Q: The target is a PIN domain-containing protein: MNYLLDTHTFLWFLEGNENLSDDARFAIENPNNISFISIASIWEIAIKLNLGKLRLDIKLEELKSEILKNGFEILPLDFEHVIGLSNLEAIHKDPFDRIIISQAICEKCIIISRDSNFNLYKNVNLLW

The starting binder is a nanobody, numbered sequentially rather than by an antibody scheme: QVKLEESGGGSVQAGGSLRLSCAASGHTFSNVAMGWFRQVPGKEREGVARINTFFNLTWYADSVRDRFTISQDNAKNTVYLQMNSLKLEDTAIYYCTLRSLGPGGRRWTPEVWGQGTQVTVSS

In silico complex, binder last:
């Protein structure tokens, strides 16, 4: 299965926090699954670090190394993902959520997110 | 085998402060997540605060955000929870917890639990 974590789910995983649902935790832990982190999530994290709303003791480059070392893949932003926004229902306002949703549709990933509103989009599959 | 030694609980008046400590001993990896859950009798345990000791990345429950601060002393394998502006609803048993993430893995170990320490806030 191909999964795409939203930013909150990724940070929650990095925290080692049990607040992940059992289904989300099992999907992430299963070595037969491919789990993606969007570059849009890394961009959102960079903003939060700059605003002082998030603190990490390592540089973003080191975060990249840790993501890859732990078997996650980084999903780059493609022009096709941006085009997908033009057809996306106006349910979410957050541009990071919206591009992650478009990426999941384009790349046929299941989104791992606590936000049940992701179920409201056509062609989005949600795991939580 | 990992063991957790908790300290710092007690009684305090509302608005006061307490500092909890939790020292880990035994087998630990460099990427470790530690923190606290709390339990009021008759209710489910709830997460309070957590820190990933490698990233120094912190999380707080909304109910304690801006009042509680989690921090670490890696030389002593110890984390601290500074609890300020304590409220009656903060009264609970506080359990220190720990998980580890090994190199090359995506899997956090199950939670290791301390014995718990009582925090009582009175009016």
């Amino acid at each position: 299965m191909n999964y795409l974590l939203d930013t909150h789910t990724f940070l929650w995983f990095l925290e080692g926090n049990e607040n992940l649902s059992d289904d989300a935790r099992f999907a992430i832990e299963n070595p037969n699954n491919i789990s993606f982190i969007s570059i849009a999530s890394i961009w959102e994290i960079a903003i939060k670090l700059n605003l002082g709303k998030l603190r990490l003791d390592i540089k973003l480059e080191e975060l990249k190394s840790e993501i890859l070392k732990n078997g996650f893949e980084i999903l780059p932003l493609d022009f096709e993902h941006v085009i997908g926004l033009s057809n996306l229902e106006a349910i979410h306002k957050d541009p990071f959520d919206r591009i992650i949703i478009s990426q999941a549709i384009c790349e046929k990933c299941i989104i791992i997110s606590r936000d049940s509103n992701f179920n409201l989009y056509k062609n989005v599959n949600l795991l939580w | 085998q990992v063991k957790l030694e908790e300290s710092g609980g007690g009684s305090v008046q509302a608005g006061g402060s307490l500092r909890l400590s939790c020292a880990a001993s035994g087998h630990t990896f460099s990427n470790v997540a530690m923190g606290w859950f709390r339990q009021v009798p008759g209710k489910e345990r709830e997460g309070v605060a957590r820190i990933n000791t490698f990233f120094n990345l912190t999380w707080y429950a909304d109910s304690v955000r801006d009042r509680f601060t989690i921090s670490q002393d890696n030389a002593k394998n110890t984390v601290y929870l500074q609890m300020n502006s304590l409220k009656l609803e903060d009264t609970a048993i506080y359990y220190c917890t720990l998980r580890s993430l090994g190199p090359g893995g995506r899997r956090w170990t199950p939670e290791v639990w301390g014995q718990g320490t009582q925090v009582t806030v009175s009016s």

Where do they meet?

A: All structures and outcomes here are computed, not measured, and real binding may differ. The site takes in the target's helix and loop from L11 to N19, its stretch from I28 to S35, its loop from L54 to I58, and its residues between L63 and F72. The nanobody approaches mainly through its CDR2 and CDR3 loops. Each step is compared with the working design, the best so far.

Q: How does the variant with L101Y and R107I bind compared with the start?

A: It is predicted to bind far more weakly. In CDR3, L101 only grazes target N70, while R107 forms a salt bridge with target E29. Isoleucine cannot keep that charge pair, a plausible cost, but the variant has no reliable pose and neither substitution is tested alone.

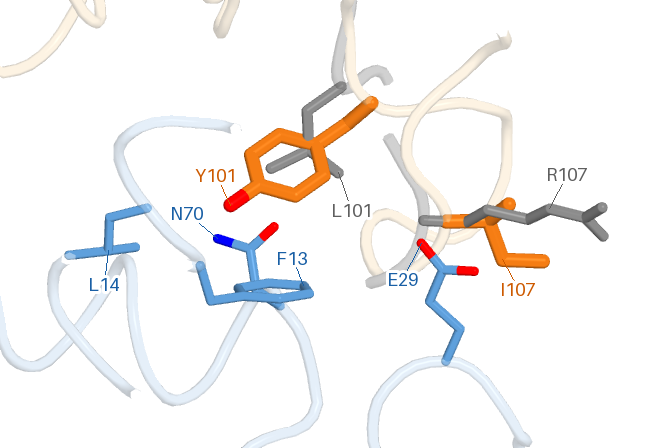
L101Y and R107I near target F13, E29 and N70, with old side chains gray, new ones orange and target residues blue. In every panel, a dashed line is a polar contact in that particular model; the discussion ignores those that don't recur across predictions.

Q: True or false: N56A with L57S would favor binding.

A: False; the pair should strongly disfavor it. In CDR2, N56 hydrogen-bonds to target D57, and L57 nestles against target L14, E15, L54 and L56. No dependable complex emerges, possibly because a small, polar serine leaves that largely hydrophobic patch uncovered.

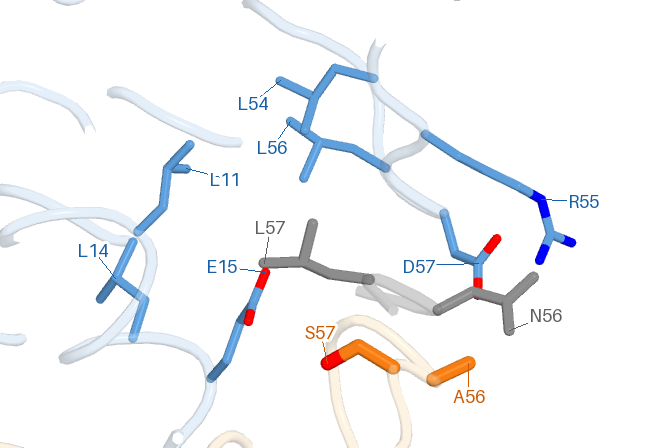
N56A and L57S beside target L14, L54, L56 and D57.

Q: Would A33Q with N56V hurt binding?

A: Yes, it is predicted to hurt badly. A33 in CDR1 lightly touches target E15 and G16, so glutamine may crowd them, while valine cannot make N56's side-chain hydrogen bond to target D57. With the variant's placement uncertain, both explanations are tentative.

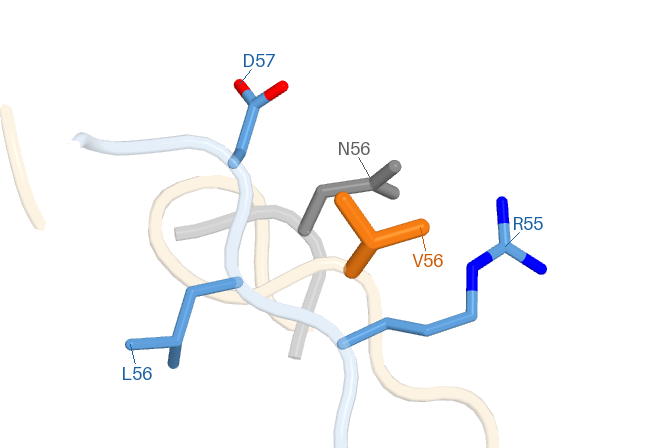
N56V beside target R55, L56 and D57.

Q: Verdict on L57Y with R99Y?

A: Highly detrimental, by prediction. L57 fits among the target's leucines, where tyrosine may be too bulky. Replacing R99 in CDR3 removes a positive charge near target R25, which might seem helpful, yet the pair yields no convincing pose.

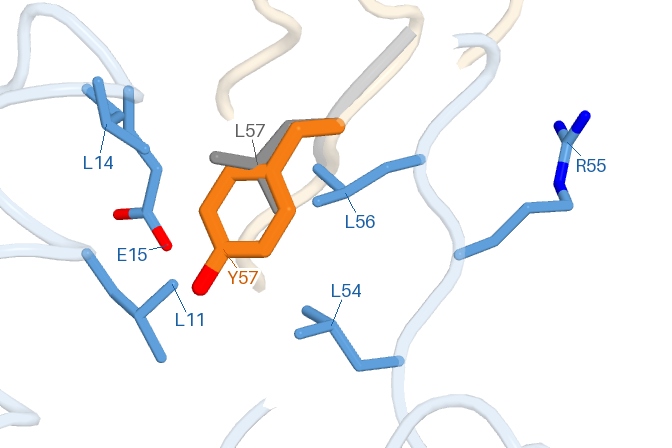
L57Y laid onto the earlier design's pose, near target L14, E15, L54 and L56.

Q: Does binding get better or worse with A33H and L101Q?

A: Much worse, most likely. Both original residues sit at the fringe, A33 by target E15 and G16, and L101 by target N70. Bulkier or more polar replacements may fit poorly, but such faint contacts do not explain the loss, and the new ones are unresolved.

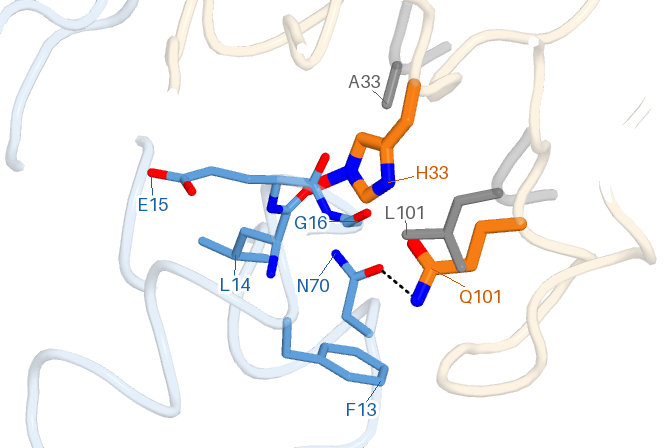
A33H and L101Q near target F13, E15, G16 and N70.

Q: How does the N56L and W108F variant compare with the working design?

A: Its modelled binding is far weaker, with no trustworthy pose. W108 in CDR3 rests on target F13 and G16 and hydrogen-bonds to the F13 backbone. Phenylalanine lacks tryptophan's ring NH, and leucine lacks N56's amide for bonding to target D57, so either loss could contribute.

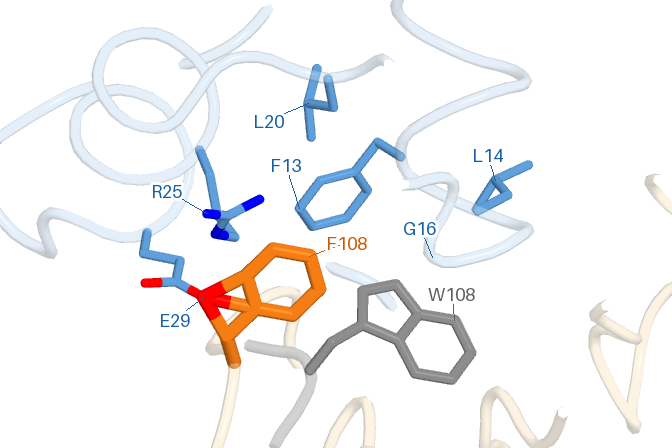
W108F near target F13, G16, L20 and R25.

Q: True or false: F55L with G105T would favor binding.

A: True, and the predicted gain is large, so both enter the working design. In CDR2, F55 lies against target L14, L56, I58, L63 and E66. Leucine keeps just target L14 and I58, plus the backbone hydrogen bond to target D57. In CDR3, T105 brushes target N70 as glycine does, and elsewhere R99 is no longer close to target R25. A smaller side chain at 55 may let the binder settle better, though the credit belongs to the pair.

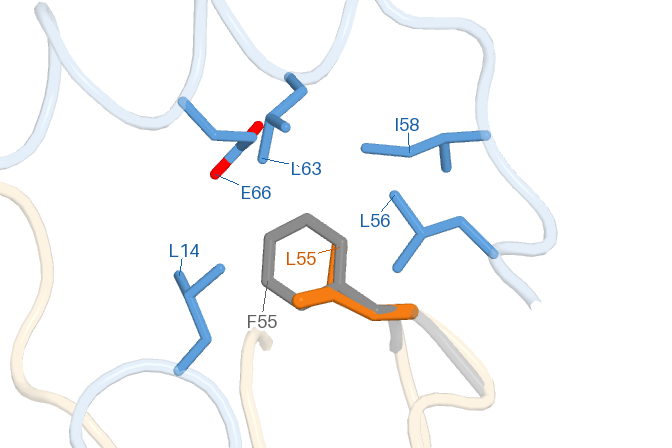
F55L among target L14, L56, I58, L63 and E66.

Q: Would R106F hurt how the binder sticks?

A: Yes, severe harm is expected. R106 in CDR3 lies against target F13, I28, S35, G71 and F72, and hydrogen-bonds to the target backbone at I28, N30, N33 and G71. Phenylalanine offers bulk but no side-chain donors, which probably explains why this substitution alone leaves no credible complex.

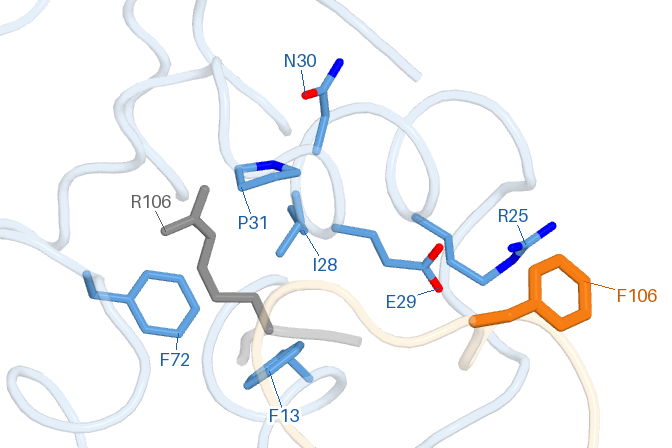
R106F laid onto the earlier design's pose, near target F13, I28, N30 and F72.

Q: Verdict on S30G with E111P?

A: Strongly detrimental in the prediction, which finds no settled pose. S30 in CDR1 has no lasting target contact, and E111 in CDR3 only skims target G16. The contacts offer no explanation, though glycine's flexibility or proline's rigidity could alter the loops.

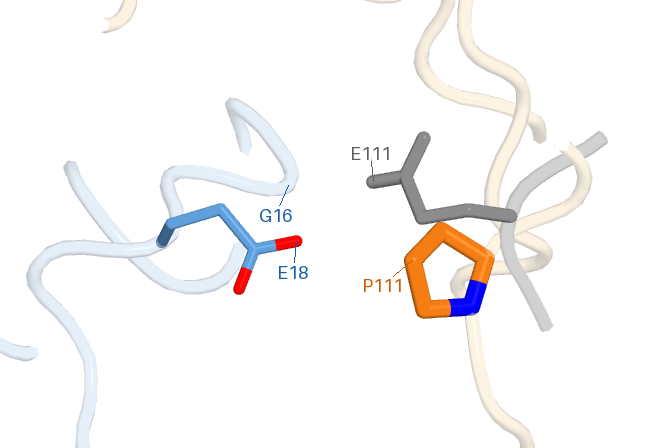
E111P near target G16 and E18.

Q: Is binding better or worse with F54K?

A: Far worse, according to the prediction. F54 in CDR2 leans on target E66. Lysine makes a salt bridge there but also approaches the positive target K69. Elsewhere W108 gains packing, while R50 loses packing on target G16, R99 its hydrogen bond to that residue, and L101 its packing on target F13. The new charge pair apparently cannot offset the repulsion and rearrangement.

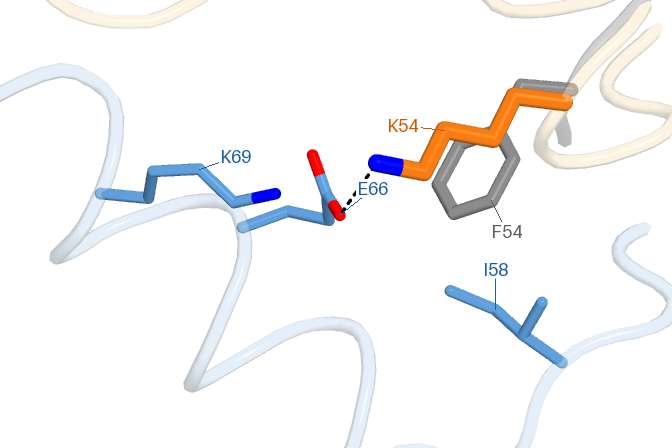
F54K beside target I58, E66 and K69.

Q: How does the variant with R99L and R106G bind?

A: Much more weakly than the working design, as computed. R99 now hydrogen-bonds to the backbone of target G16, and R106 holds the target backbone around I28 and G71. Neither replacement can supply those side-chain bonds, a likely reason the variant cannot be placed reliably.

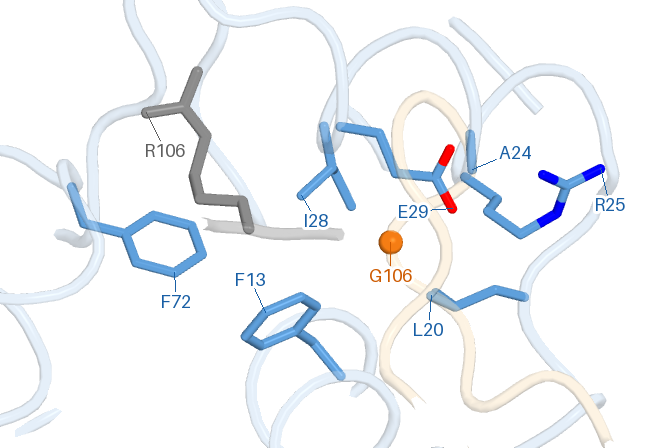
R106G laid onto the earlier design's pose, near target F13, I28 and F72.

Q: True or false: P110D would favor binding.

A: True, it is predicted to help, and it is carried forward. Neither proline nor aspartate at this CDR3 position steadily touches the target. However, binder N31 gains a hydrogen bond to target E66 and L101 packs against target N70, while R50 loses packing on target G16. The benefit seems indirect, perhaps through loop shape.

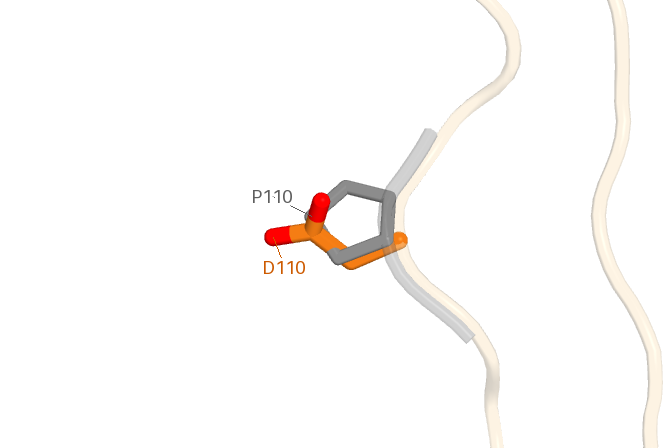
P110D, with no target residue close enough to be drawn.

Q: Would L55V with L57T hurt binding?

A: Yes, a large loss is predicted, with no clear pose. L55 covers target L14 and I58, and L57 covers the neighboring leucine-rich patch. Valine and threonine are shorter and branch near the backbone, so they may not reach these surfaces.

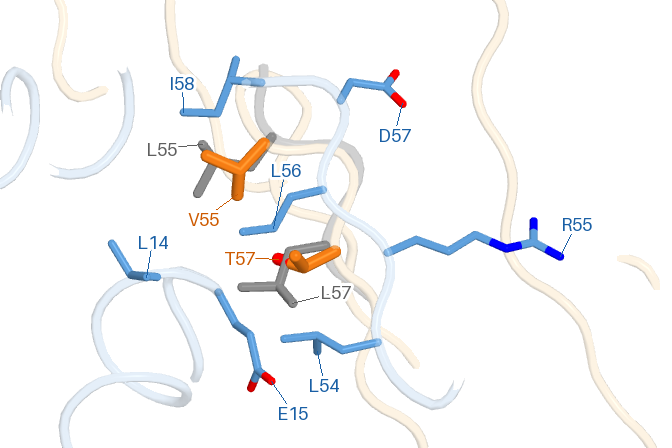
L55V and L57T laid onto the earlier design's pose, near target L14, L54, L56 and I58.

Q: Verdict on N56G with G102I?

A: Beneficial, by prediction, and both join the working design. G56 gives up the hydrogen bond to target D57, and I102 in CDR3 loses glycine's backbone bond to target N70, each keeping only glancing contact. Binder N31 also loses its bond to target E66, and P103 and G104 their hold on target K69. These losses do not explain the gain; the loops may simply adopt more favorable shapes.

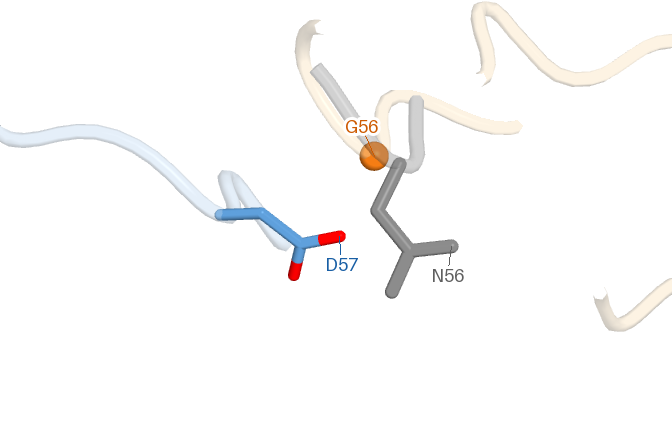
N56G beside target D57.

Q: Does binding get better or worse with L101R and T105G?

A: Much worse is the expectation. L101 sits against target F13 and N70; arginine keeps the former and hydrogen-bonds to the latter. Restoring glycine at 105 loses the backbone bond T105 now makes to target N70, and R99 again nears target R25. Added charge or a looser CDR3 could be responsible.

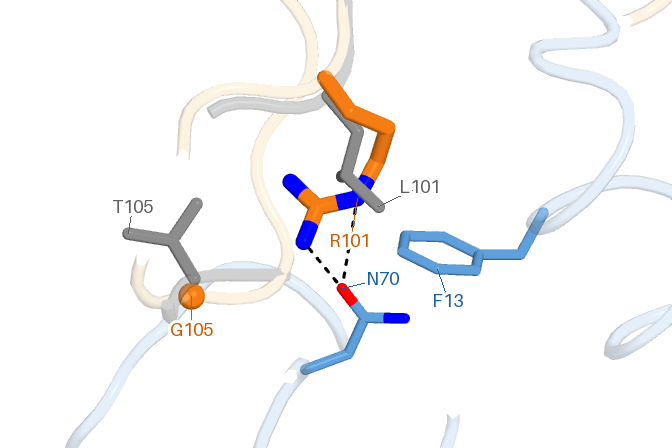
L101R and T105G beside target F13 and N70.

Q: How does the G56R and R99Y variant compare?

A: It is predicted to bind more weakly. Where G56 hardly reaches the target, arginine forms a salt bridge with target D57 but also lies beside the positive target R55. Y99 trades the bond to target G16's backbone for one to target E18. The new interactions apparently do not repay those costs.

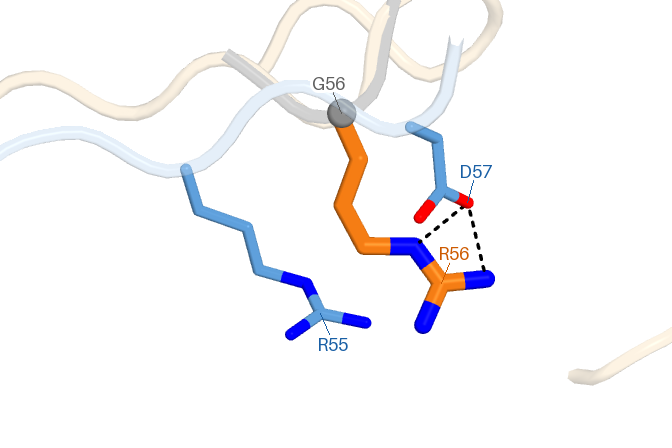
G56R beside target R55 and D57.

Q: True or false: L55Y with T105L would favor binding.

A: False; it is expected to disfavor binding. Y55 keeps leucine's contacts and adds target L56 and E66, while L105 loses the backbone bond to target N70. This fits the earlier hint that leucine suits 55 better than an aromatic ring, but position 105 changes in both comparisons.

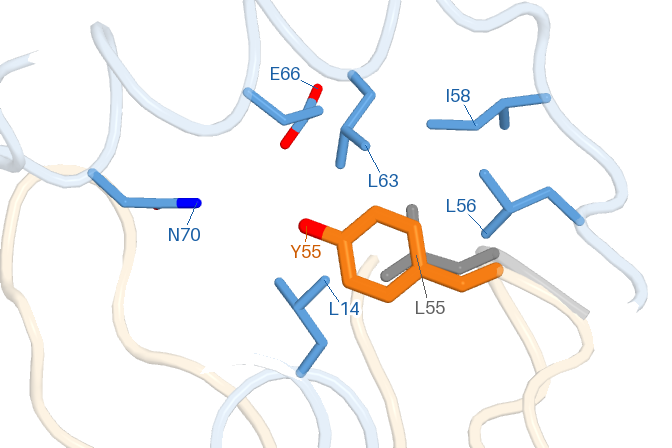
L55Y among target L14, L56, I58 and E66.

Q: Which design is best overall?

A: The one carrying F55L, N56G, G102I, G105T and P110D. It is predicted to bind far better than the start, with a confidently modelled interface.

Its sequence is: QVKLEESGGGSVQAGGSLRLSCAASGHTFSNVAMGWFRQVPGKEREGVARINTFLGLTWYADSVRDRFTISQDNAKNTVYLQMNSLKLEDTAIYYCTLRSLIPGTRRWTDEVWGQGTQVTVSS

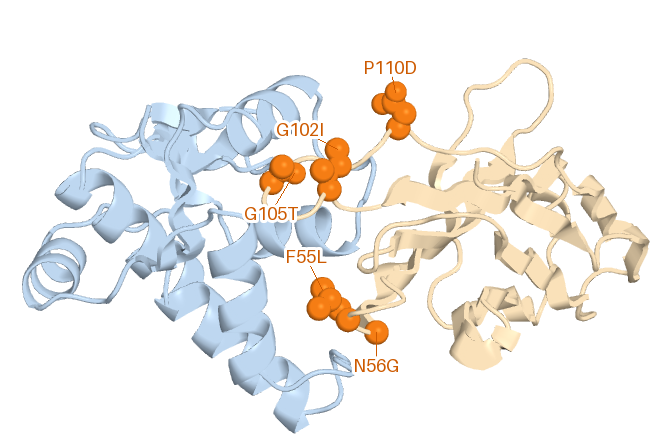
The final complex, with the target pale blue, the binder pale orange and side chains that differ from the start as orange spheres.

Q: What does this target want from a binder?

A: The predictions favor hydrophobic packing from CDR2: leucines at 55 and 57 on the patch around target L14, and phenylalanine over lysine at 54. From CDR3 they favor hydrogen-bond donors that reach the target backbone, most clearly R106. R99 at target G16, W108 and L101 at target F13, and R107 at target E29 also look worth keeping, though that evidence comes from paired substitutions.

Gains appear possible at the margins, with aspartate at 110, threonine at 105 alongside L55, and glycine at 56 together with isoleucine at 102. The predictions discourage shortening the CDR2 leucines or making them aromatic, removing the CDR3 donors, and adding positive charges where the target's acidic residue has a basic neighbor, as E66 has in K69 and D57 in R55.